Changing a nanobody against a TfoX N-terminal domain-containing protein

The starting design is a nanobody (VHH) that sits with all three CDRs and part of its framework against the strands, loops and one helix of a TfoX N-terminal domain-containing protein from Lysobacter. All structures and outcomes here are model predictions, untested by experiment.

Target, possibly one domain of the protein: MPDSKPPRHIPRDGAFSGLSMPAVAHLLADGDRIVGGIARRYGEYALVLGGRVMASTESPGMAIAMLRHARVTLSSGPVPLSIDIAPDLQLPAMEEAASEGMELEAWLAALETERRERADGRGATRQ

Starting binder: EVQLVESGGGVVQPGGSLRLSCVASRITSNLVFMAWYRQTPGNQRDWLATIINGGSAWYADSVKGRFTVSRDNAKNTVYLQMNSLRPEDTALYYCRDIIHDYWGQGTLVTVSS

Predicted starting complex, target first:
Amino acid sequence: MPDSKPPRHIPRDGAFSGLSMPAVAHLLADGDRIVGGIARRYGEYALVLGGRVMASTESPGMAIAMLRHARVTLSSGPVPLSIDIAPDLQLPAMEEAASEGMELEAWLAALETERRERADGRGATRQ
Amino acid sequence: EVQLVESGGGVVQPGGSLRLSCVASRITSNLVFMAWYRQTPGNQRDWLATIINGGSAWYADSVKGRFTVSRDNAKNTVYLQMNSLRPEDTALYYCRDIIHDYWGQGTLVTVSS
């Protein structure tokens, strides 16, 4: 069974201000300023940017893929951005990849393709 | 779907000041990562400043110390305060919602004697 006890810590950086959700990954500007990340909440992983939840998923791999996409998107505003992923997200993502018969990076690439196709499919299904 | 509308441009003398506004057309828009750019004829858009919802901001070296980006979340508005304006600041100024890649139509700033 996954860990059933929710974390209690509130991040001190303004990116998570007002959210009572522990971070399992950070999006960092200038190497040290938290501007977003992945928060763990009951049964899910939430993408947080600028203190707001943007998306949620039950998949730790999809959470990483979403965070990587956010980093790329936000880097077009030429702020140096990096990602710091805690073991509490990395290890479940690796286990998910293994259950699909893949190394983590291959699994994340497949999930990025799925994420992009869902975004394009939303446009296509508008007719 | 969200439309960004810049305003506040105009003609100003060198050394003068202007404040630009960027308002989202939908009151429920999340202006989480907002940026200002400018463009002169025949050139690519130059990034000027980025601000996040928490108020942290980053600036291009060419405007650091003269321009200040700020936000009013209750009004769905981002501002660019431009001080000590120079003729080379003459440009069409755009705001951008970086996450969604929305752009405004731009507001013209002319710095001229």

Numbering is sequential along each chain, not by an antibody scheme. The binder's V32 and F33 in CDR1 and I98 and I99 in CDR3 cover the target's hydrophobic V35, L49 and L74. CDR2 reaches target A29, D30 and R33, while the binder's Y37, W47, T50 and R96 meet target residues 76 to 79. Each variant changes the binder and is compared with the baseline, the best design so far.

Problem. N30 in CDR1 rests against target R52. What does N30K do?

Solution. The variant ranks worse, and the model cannot place it reliably. Lysine may be repelled by the positively charged arginine.

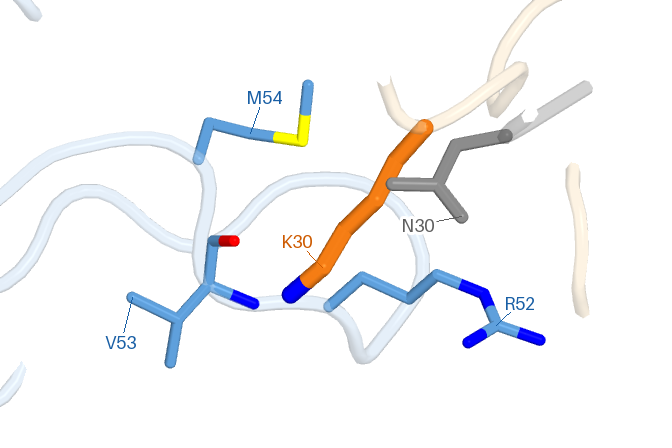
N30K near target R52 and M54, with the old side chain gray, the new one orange and target residues blue. Here and below, any dashes link polar atoms that lie close in one sampled model; only those that persist from model to model count as bonds in the text.

Problem. In CDR1, V32 touches target L49, and F33 touches target V35 and L74. How do V32I and F33I fare together?

Solution. They give a predicted loss, with no dependable pose. Both positions stay hydrophobic, so shape may matter, though either change could be responsible.

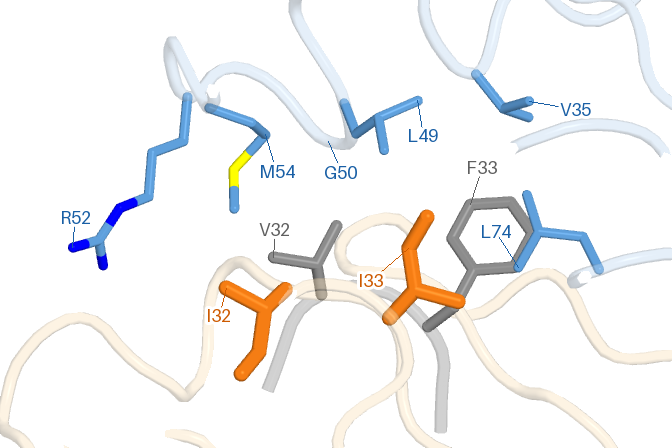
V32I and F33I with target V35, L49 and L74.

Problem. What if the same residues, over target L49, V35 and L74, undergo V32W and F33Y?

Solution. The pair ranks far worse, and its placement is uncertain. Tryptophan may crowd the site, or tyrosine's hydroxyl may sit poorly among nonpolar groups.

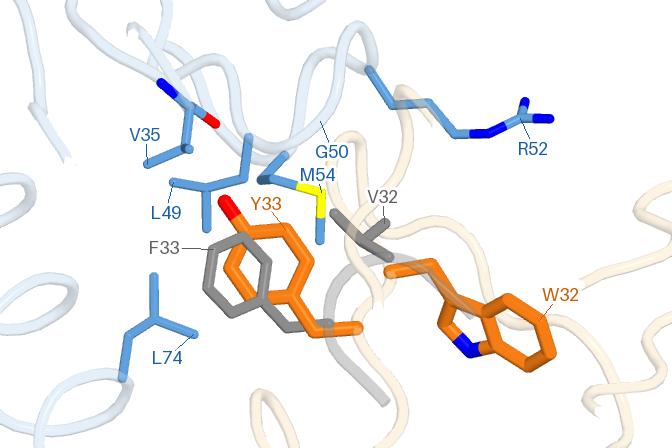
V32W and F33Y near target V35, L49 and L74.

Problem. I99 in CDR3 contacts target L49. What follows from I99W?

Solution. This is a predicted gain, and W99 enters the baseline. It keeps target L49 and adds L47, M54, H69 and A70. The broad ring probably fills a largely hydrophobic space between strands and helix that isoleucine only partly covers.

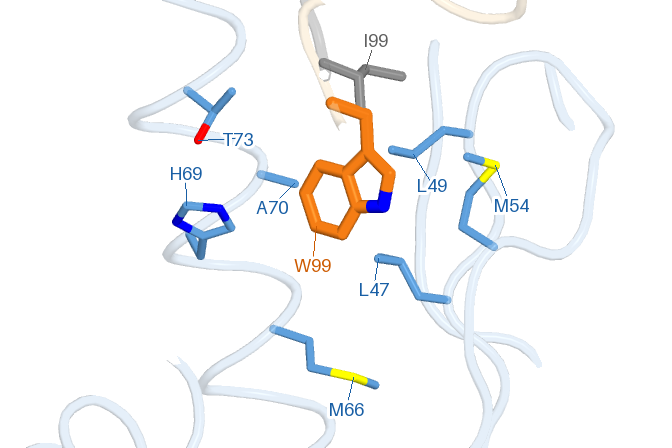
I99W among target L47, L49, M54, H69 and A70.

Problem. F33 and the CDR2 residue I52 both touch target V35, and F33 also meets target L74. How do F33L and I52L compare with the baseline?

Solution. By the model, the variant is much less likely to bind, and no pose is convincing. Even conservative changes may disturb the fit around target V35, although their effects cannot be separated.

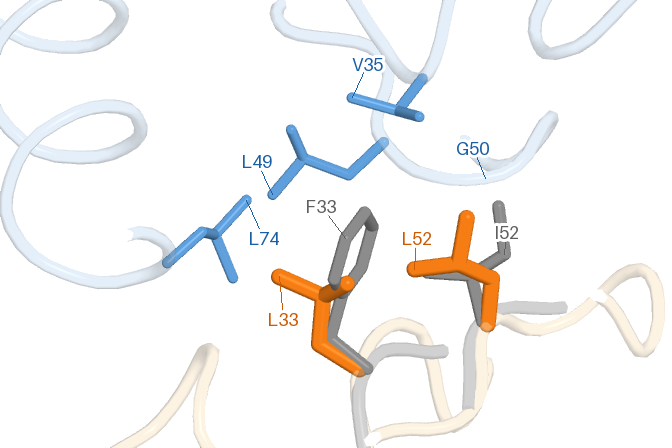
F33L and I52L near target V35 and L74.

Problem. N30 now just grazes target R52, while V32 lies against target L49, R52 and M54. What comes of N30G with V32W?

Solution. A large predicted loss follows, without a settled pose. Both variants containing W32 fare badly, which suggests limited room, but glycine could also loosen CDR1.

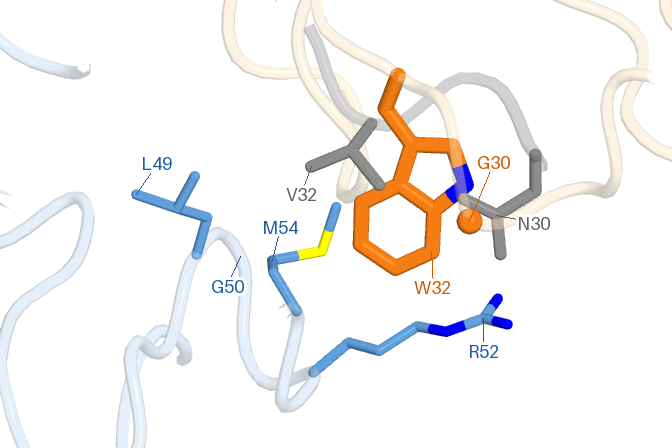
N30G and V32W beside target L49, R52 and M54.

Problem. With V32 still against target L49, R52 and M54, what does V32I do alone?

Solution. The ranking is essentially unchanged, so V32 stays. I32 touches target L49 and M54 but not R52, and the binder's I52 loses target V35. An extra carbon seems tolerable, which casts suspicion on F33I in the earlier pair, although that had a different baseline.

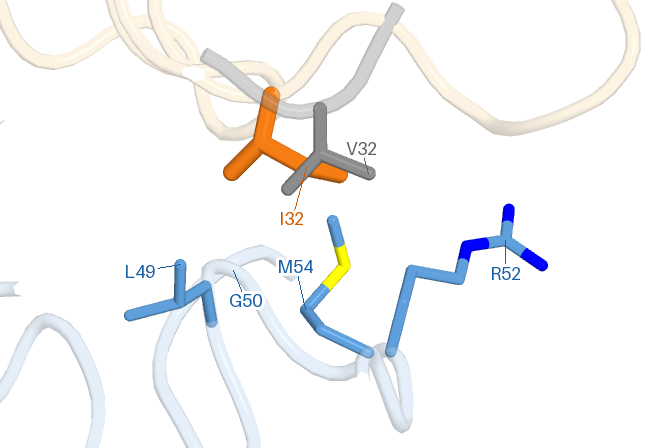
V32I next to target L49, R52 and M54.

Problem. F33 covers target V35 and L74, and W99 covers target L47, L49, M54, H69 and A70. What is the effect of F33L with W99K?

Solution. The combination is computed to be strongly unfavorable, and its position is unresolved. Two aromatic rings disappear and a charge faces a hydrophobic patch, either of which could be costly.

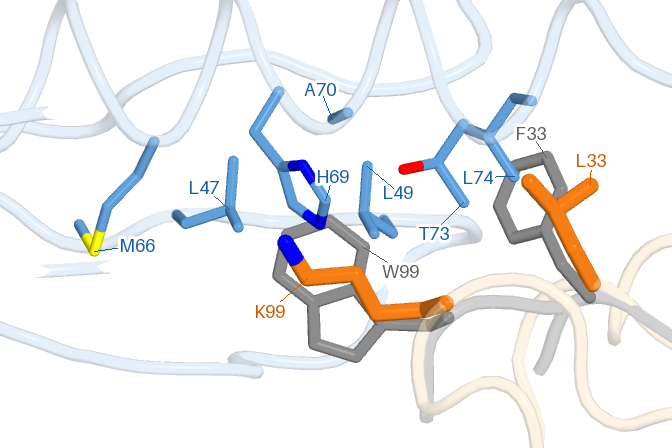
F33L and W99K near target L47, L49, A70 and L74.

Problem. F33 sits on target V35 and L74, while S56 in CDR2 only brushes target R33. How do F33S and S56D fare?

Solution. They rank far worse, leaving no trustworthy pose. Aspartate could in principle pair with the arginine, but small, polar serine probably cannot replace the ring's hydrophobic cover. Neither effect is isolated.

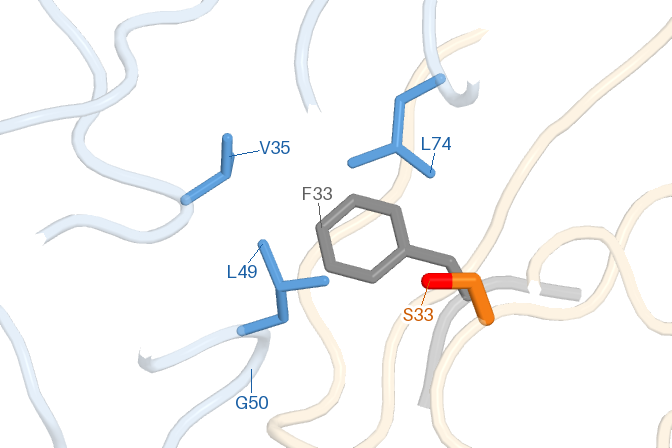
F33S with target V35, L49 and L74.

Problem. G54 in CDR2 has no lasting contact with the target. What happens with G54D?

Solution. The variant ranks better and becomes the baseline. D54 forms a salt bridge with target R33. The likely benefit is a charge pair added where there is no steady contact to give up.

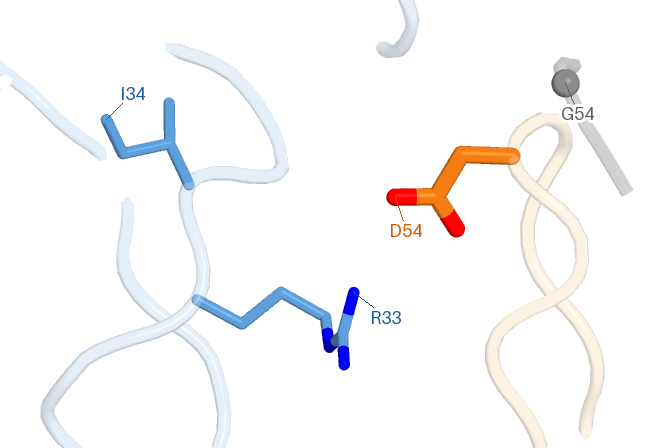
G54D beside target R33 and I34.

Problem. W58 in CDR2 touches target A29 and V79 and hydrogen bonds to target D30, while F33 still meets target V35 and L74. What do F33L and W58F produce?

Solution. The result is a large predicted loss, with no reliable placement. Phenylalanine cannot donate tryptophan's hydrogen bond, but F33L appears in other poor variants and might suffice to explain this one.

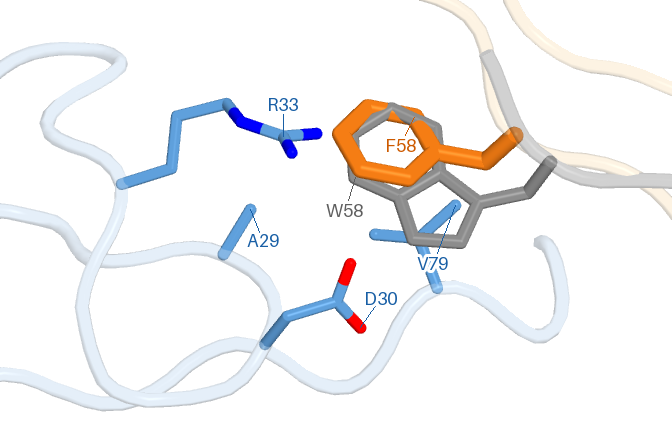
W58F near target A29, D30, R33 and V79.

Problem. S56 now lies against target R33 and hydrogen bonds to it. What does S56V do?

Solution. By the model, this variant is less likely to bind. V56 still touches target R33, but without the hydrogen bond, and the pose shifts. The binder's F33, W47 and W58 gain contacts with target L49, S76 and V35, respectively. Its T50 loses target V79 and the bond to the G77 backbone, and its W58 loses the bond to target D30. Valine's lack of a polar group may suit this charged corner poorly.

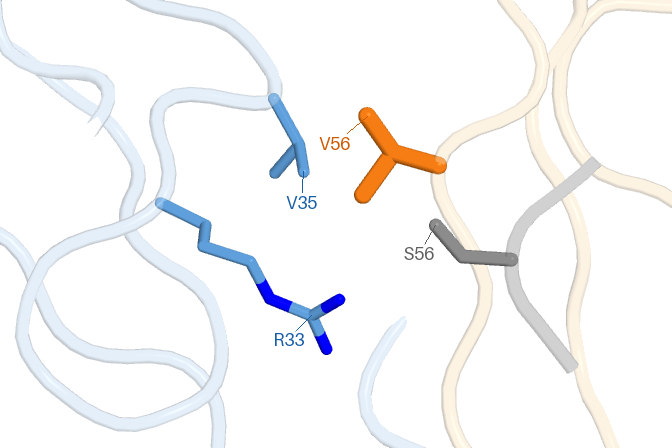
S56V with target R33 and V35.

Problem. R96 in CDR3 hydrogen bonds to target S76, including its backbone. How does R96W fare?

Solution. It ranks far worse, and the model finds no dependable arrangement. A rigid, bulky ring probably cannot reproduce the reach and hydrogen bonding of arginine.

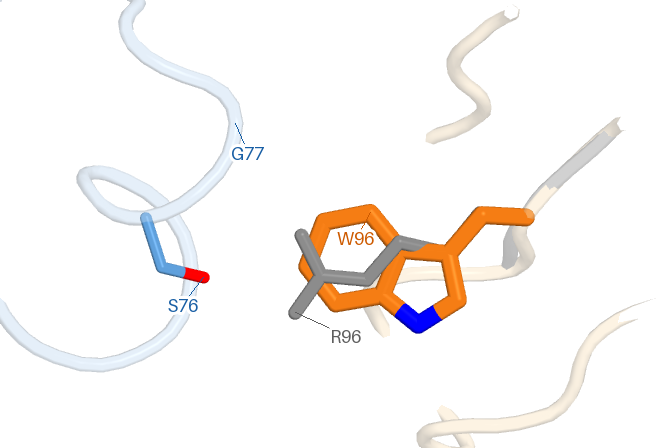
R96W near target S76 and G77.

Problem. W99 now spans target L47, L49, M54, A70, T73 and L74. What is the effect of W99I?

Solution. The reversal is computed to be strongly unfavorable. I99 reaches only target L49, M54 and L74, and the binder's N30 loses target M54. This supports the inference that the site rewards a large ring, beyond hydrophobicity alone.

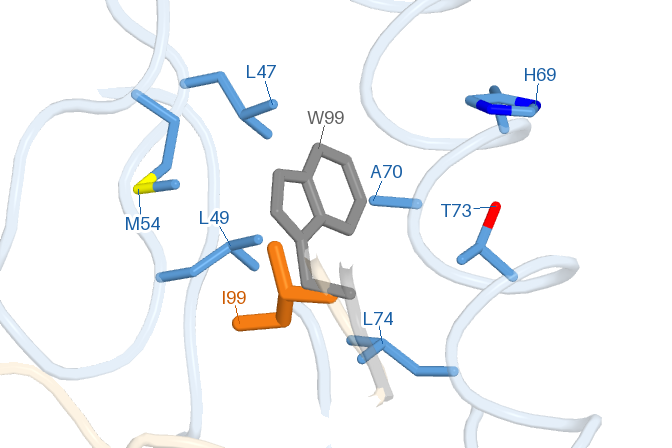
W99I among target L47, L49, M54, A70, T73 and L74.

Problem. T50 in CDR2 touches target V79 and hydrogen bonds to the target's G77 backbone, and F33 contacts target V35 and L74. What follows from F33K with T50Y?

Solution. The predicted loss is large, and the pose is uncertain. Lysine brings charge to a nonpolar surface, while tyrosine may be too long for the space beside the target's loop. Either could be responsible.

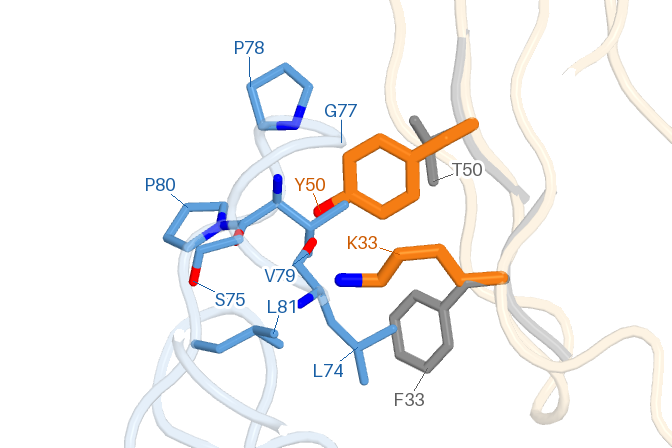
F33K and T50Y near target L74, G77 and V79.

Problem. V32 touches target L49, and D54 pairs with target R33. How do V32L and D54S compare with the baseline?

Solution. The model makes this variant much less likely to bind and cannot position it with confidence. Serine cannot form the salt bridge, which probably matters, but leucine's different branching may contribute too.

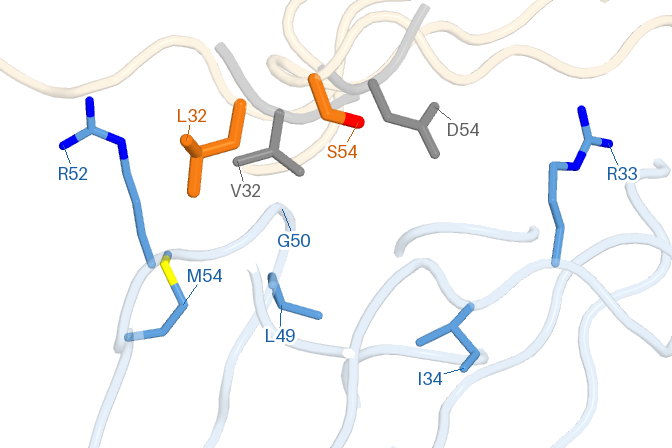
V32L and D54S with target R33 and L49.

Problem. N30 now hydrogen bonds to target R52 and touches target M54, while S56 touches and hydrogen bonds to target R33. What do N30L and S56Y do together?

Solution. They bring a predicted gain, and both are carried forward. L30 has no consistent target contact, whereas Y56 lies against target R33 and hydrogen bonds to target D30. The pose shifts, bringing the binder's W47 onto target S76. As with S56V, the binder's T50 loses target G77 and V79, and its W58 loses the bond to target D30, so those losses alone do not decide the outcome. Tyrosine may compensate by offering both a ring and a hydroxyl, though a contribution from L30 cannot be excluded.

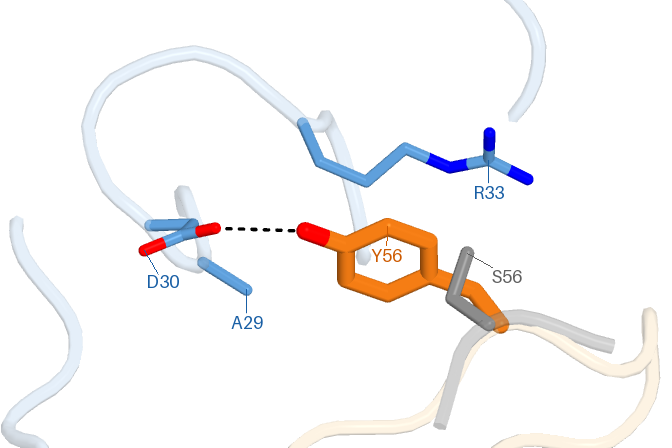
S56Y beside target A29, D30 and R33.

Problem. I52 touches target V35, and W58 now rests on target V79 and L81. How do I52P and W58Y fare?

Solution. The pair ranks better, and both changes are kept. P52 only skims target R33, while Y58 hydrogen bonds to target D30 and R33 and lies against target D30, V79 and P80. In the shifted pose, the binder's F33 gains target V79 and L81, and its T50 regains the bond to the target's G77 backbone. The binder's W47 loses target S76 and G77, and its N53 loses a bond to the target's G50 backbone. The hydroxyl plausibly suits the two charged residues, and proline may reshape CDR2, but neither can be credited alone.

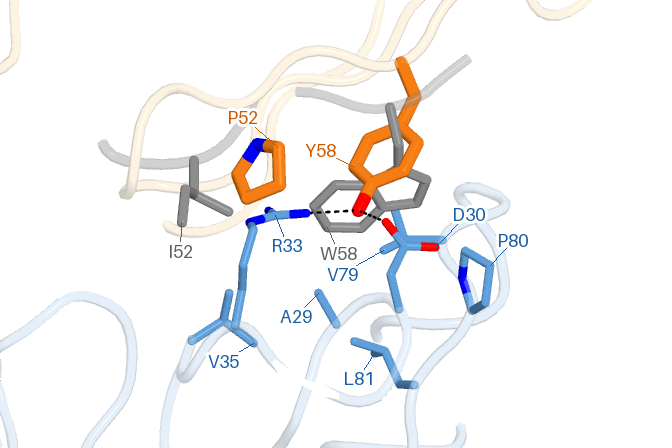
I52P and W58Y with target D30, R33, V35, V79 and P80.

This last variant is the overall best, carrying N30L, I52P, G54D, S56Y, W58Y and I99W. It ranks far better than the start, and its predicted interface is confident. In the final model, the binder's L30 touches target G50 and R52.

Final binder: EVQLVESGGGVVQPGGSLRLSCVASRITSLLVFMAWYRQTPGNQRDWLATIPNDGYAYYADSVKGRFTVSRDNAKNTVYLQMNSLRPEDTALYYCRDIWHDYWGQGTLVTVSS

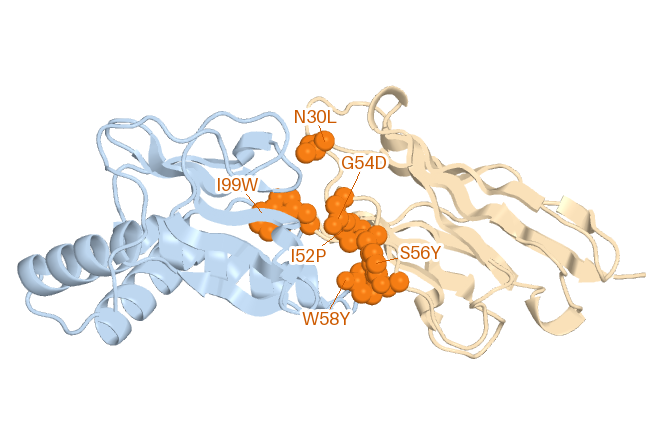
The final complex, with the target pale blue, the binder pale orange and side chains that differ from the start as orange spheres.

On the target's hydrophobic face, the predictions favor a large ring at binder position 99, where tryptophan covers target L47, L49, M54 and the helix from H69 to L74. They also favor keeping the binder's F33 over target V35, L74, V79 and L81. Every variant replacing it ranks worse, although each carries a second change. Binder position 32 appears to suit valine or isoleucine against target L49.

Around target D30 and R33, the predictions favor polar partners: aspartate at binder position 54 for the salt bridge, and tyrosines at 56 and 58, each supported only as part of a pair. Along target residues 76 to 79, they favor retaining the binder's compact, hydrogen-bonding T50 and its R96, though the latter shows no contact in the final model.

The single changes they disfavor in the binder are lysine at 30, valine at 56, tryptophan at 96 and isoleucine at 99. Paired changes also suggest avoiding a bulky ring at 32 or 50 and a positive charge at 33 or 99.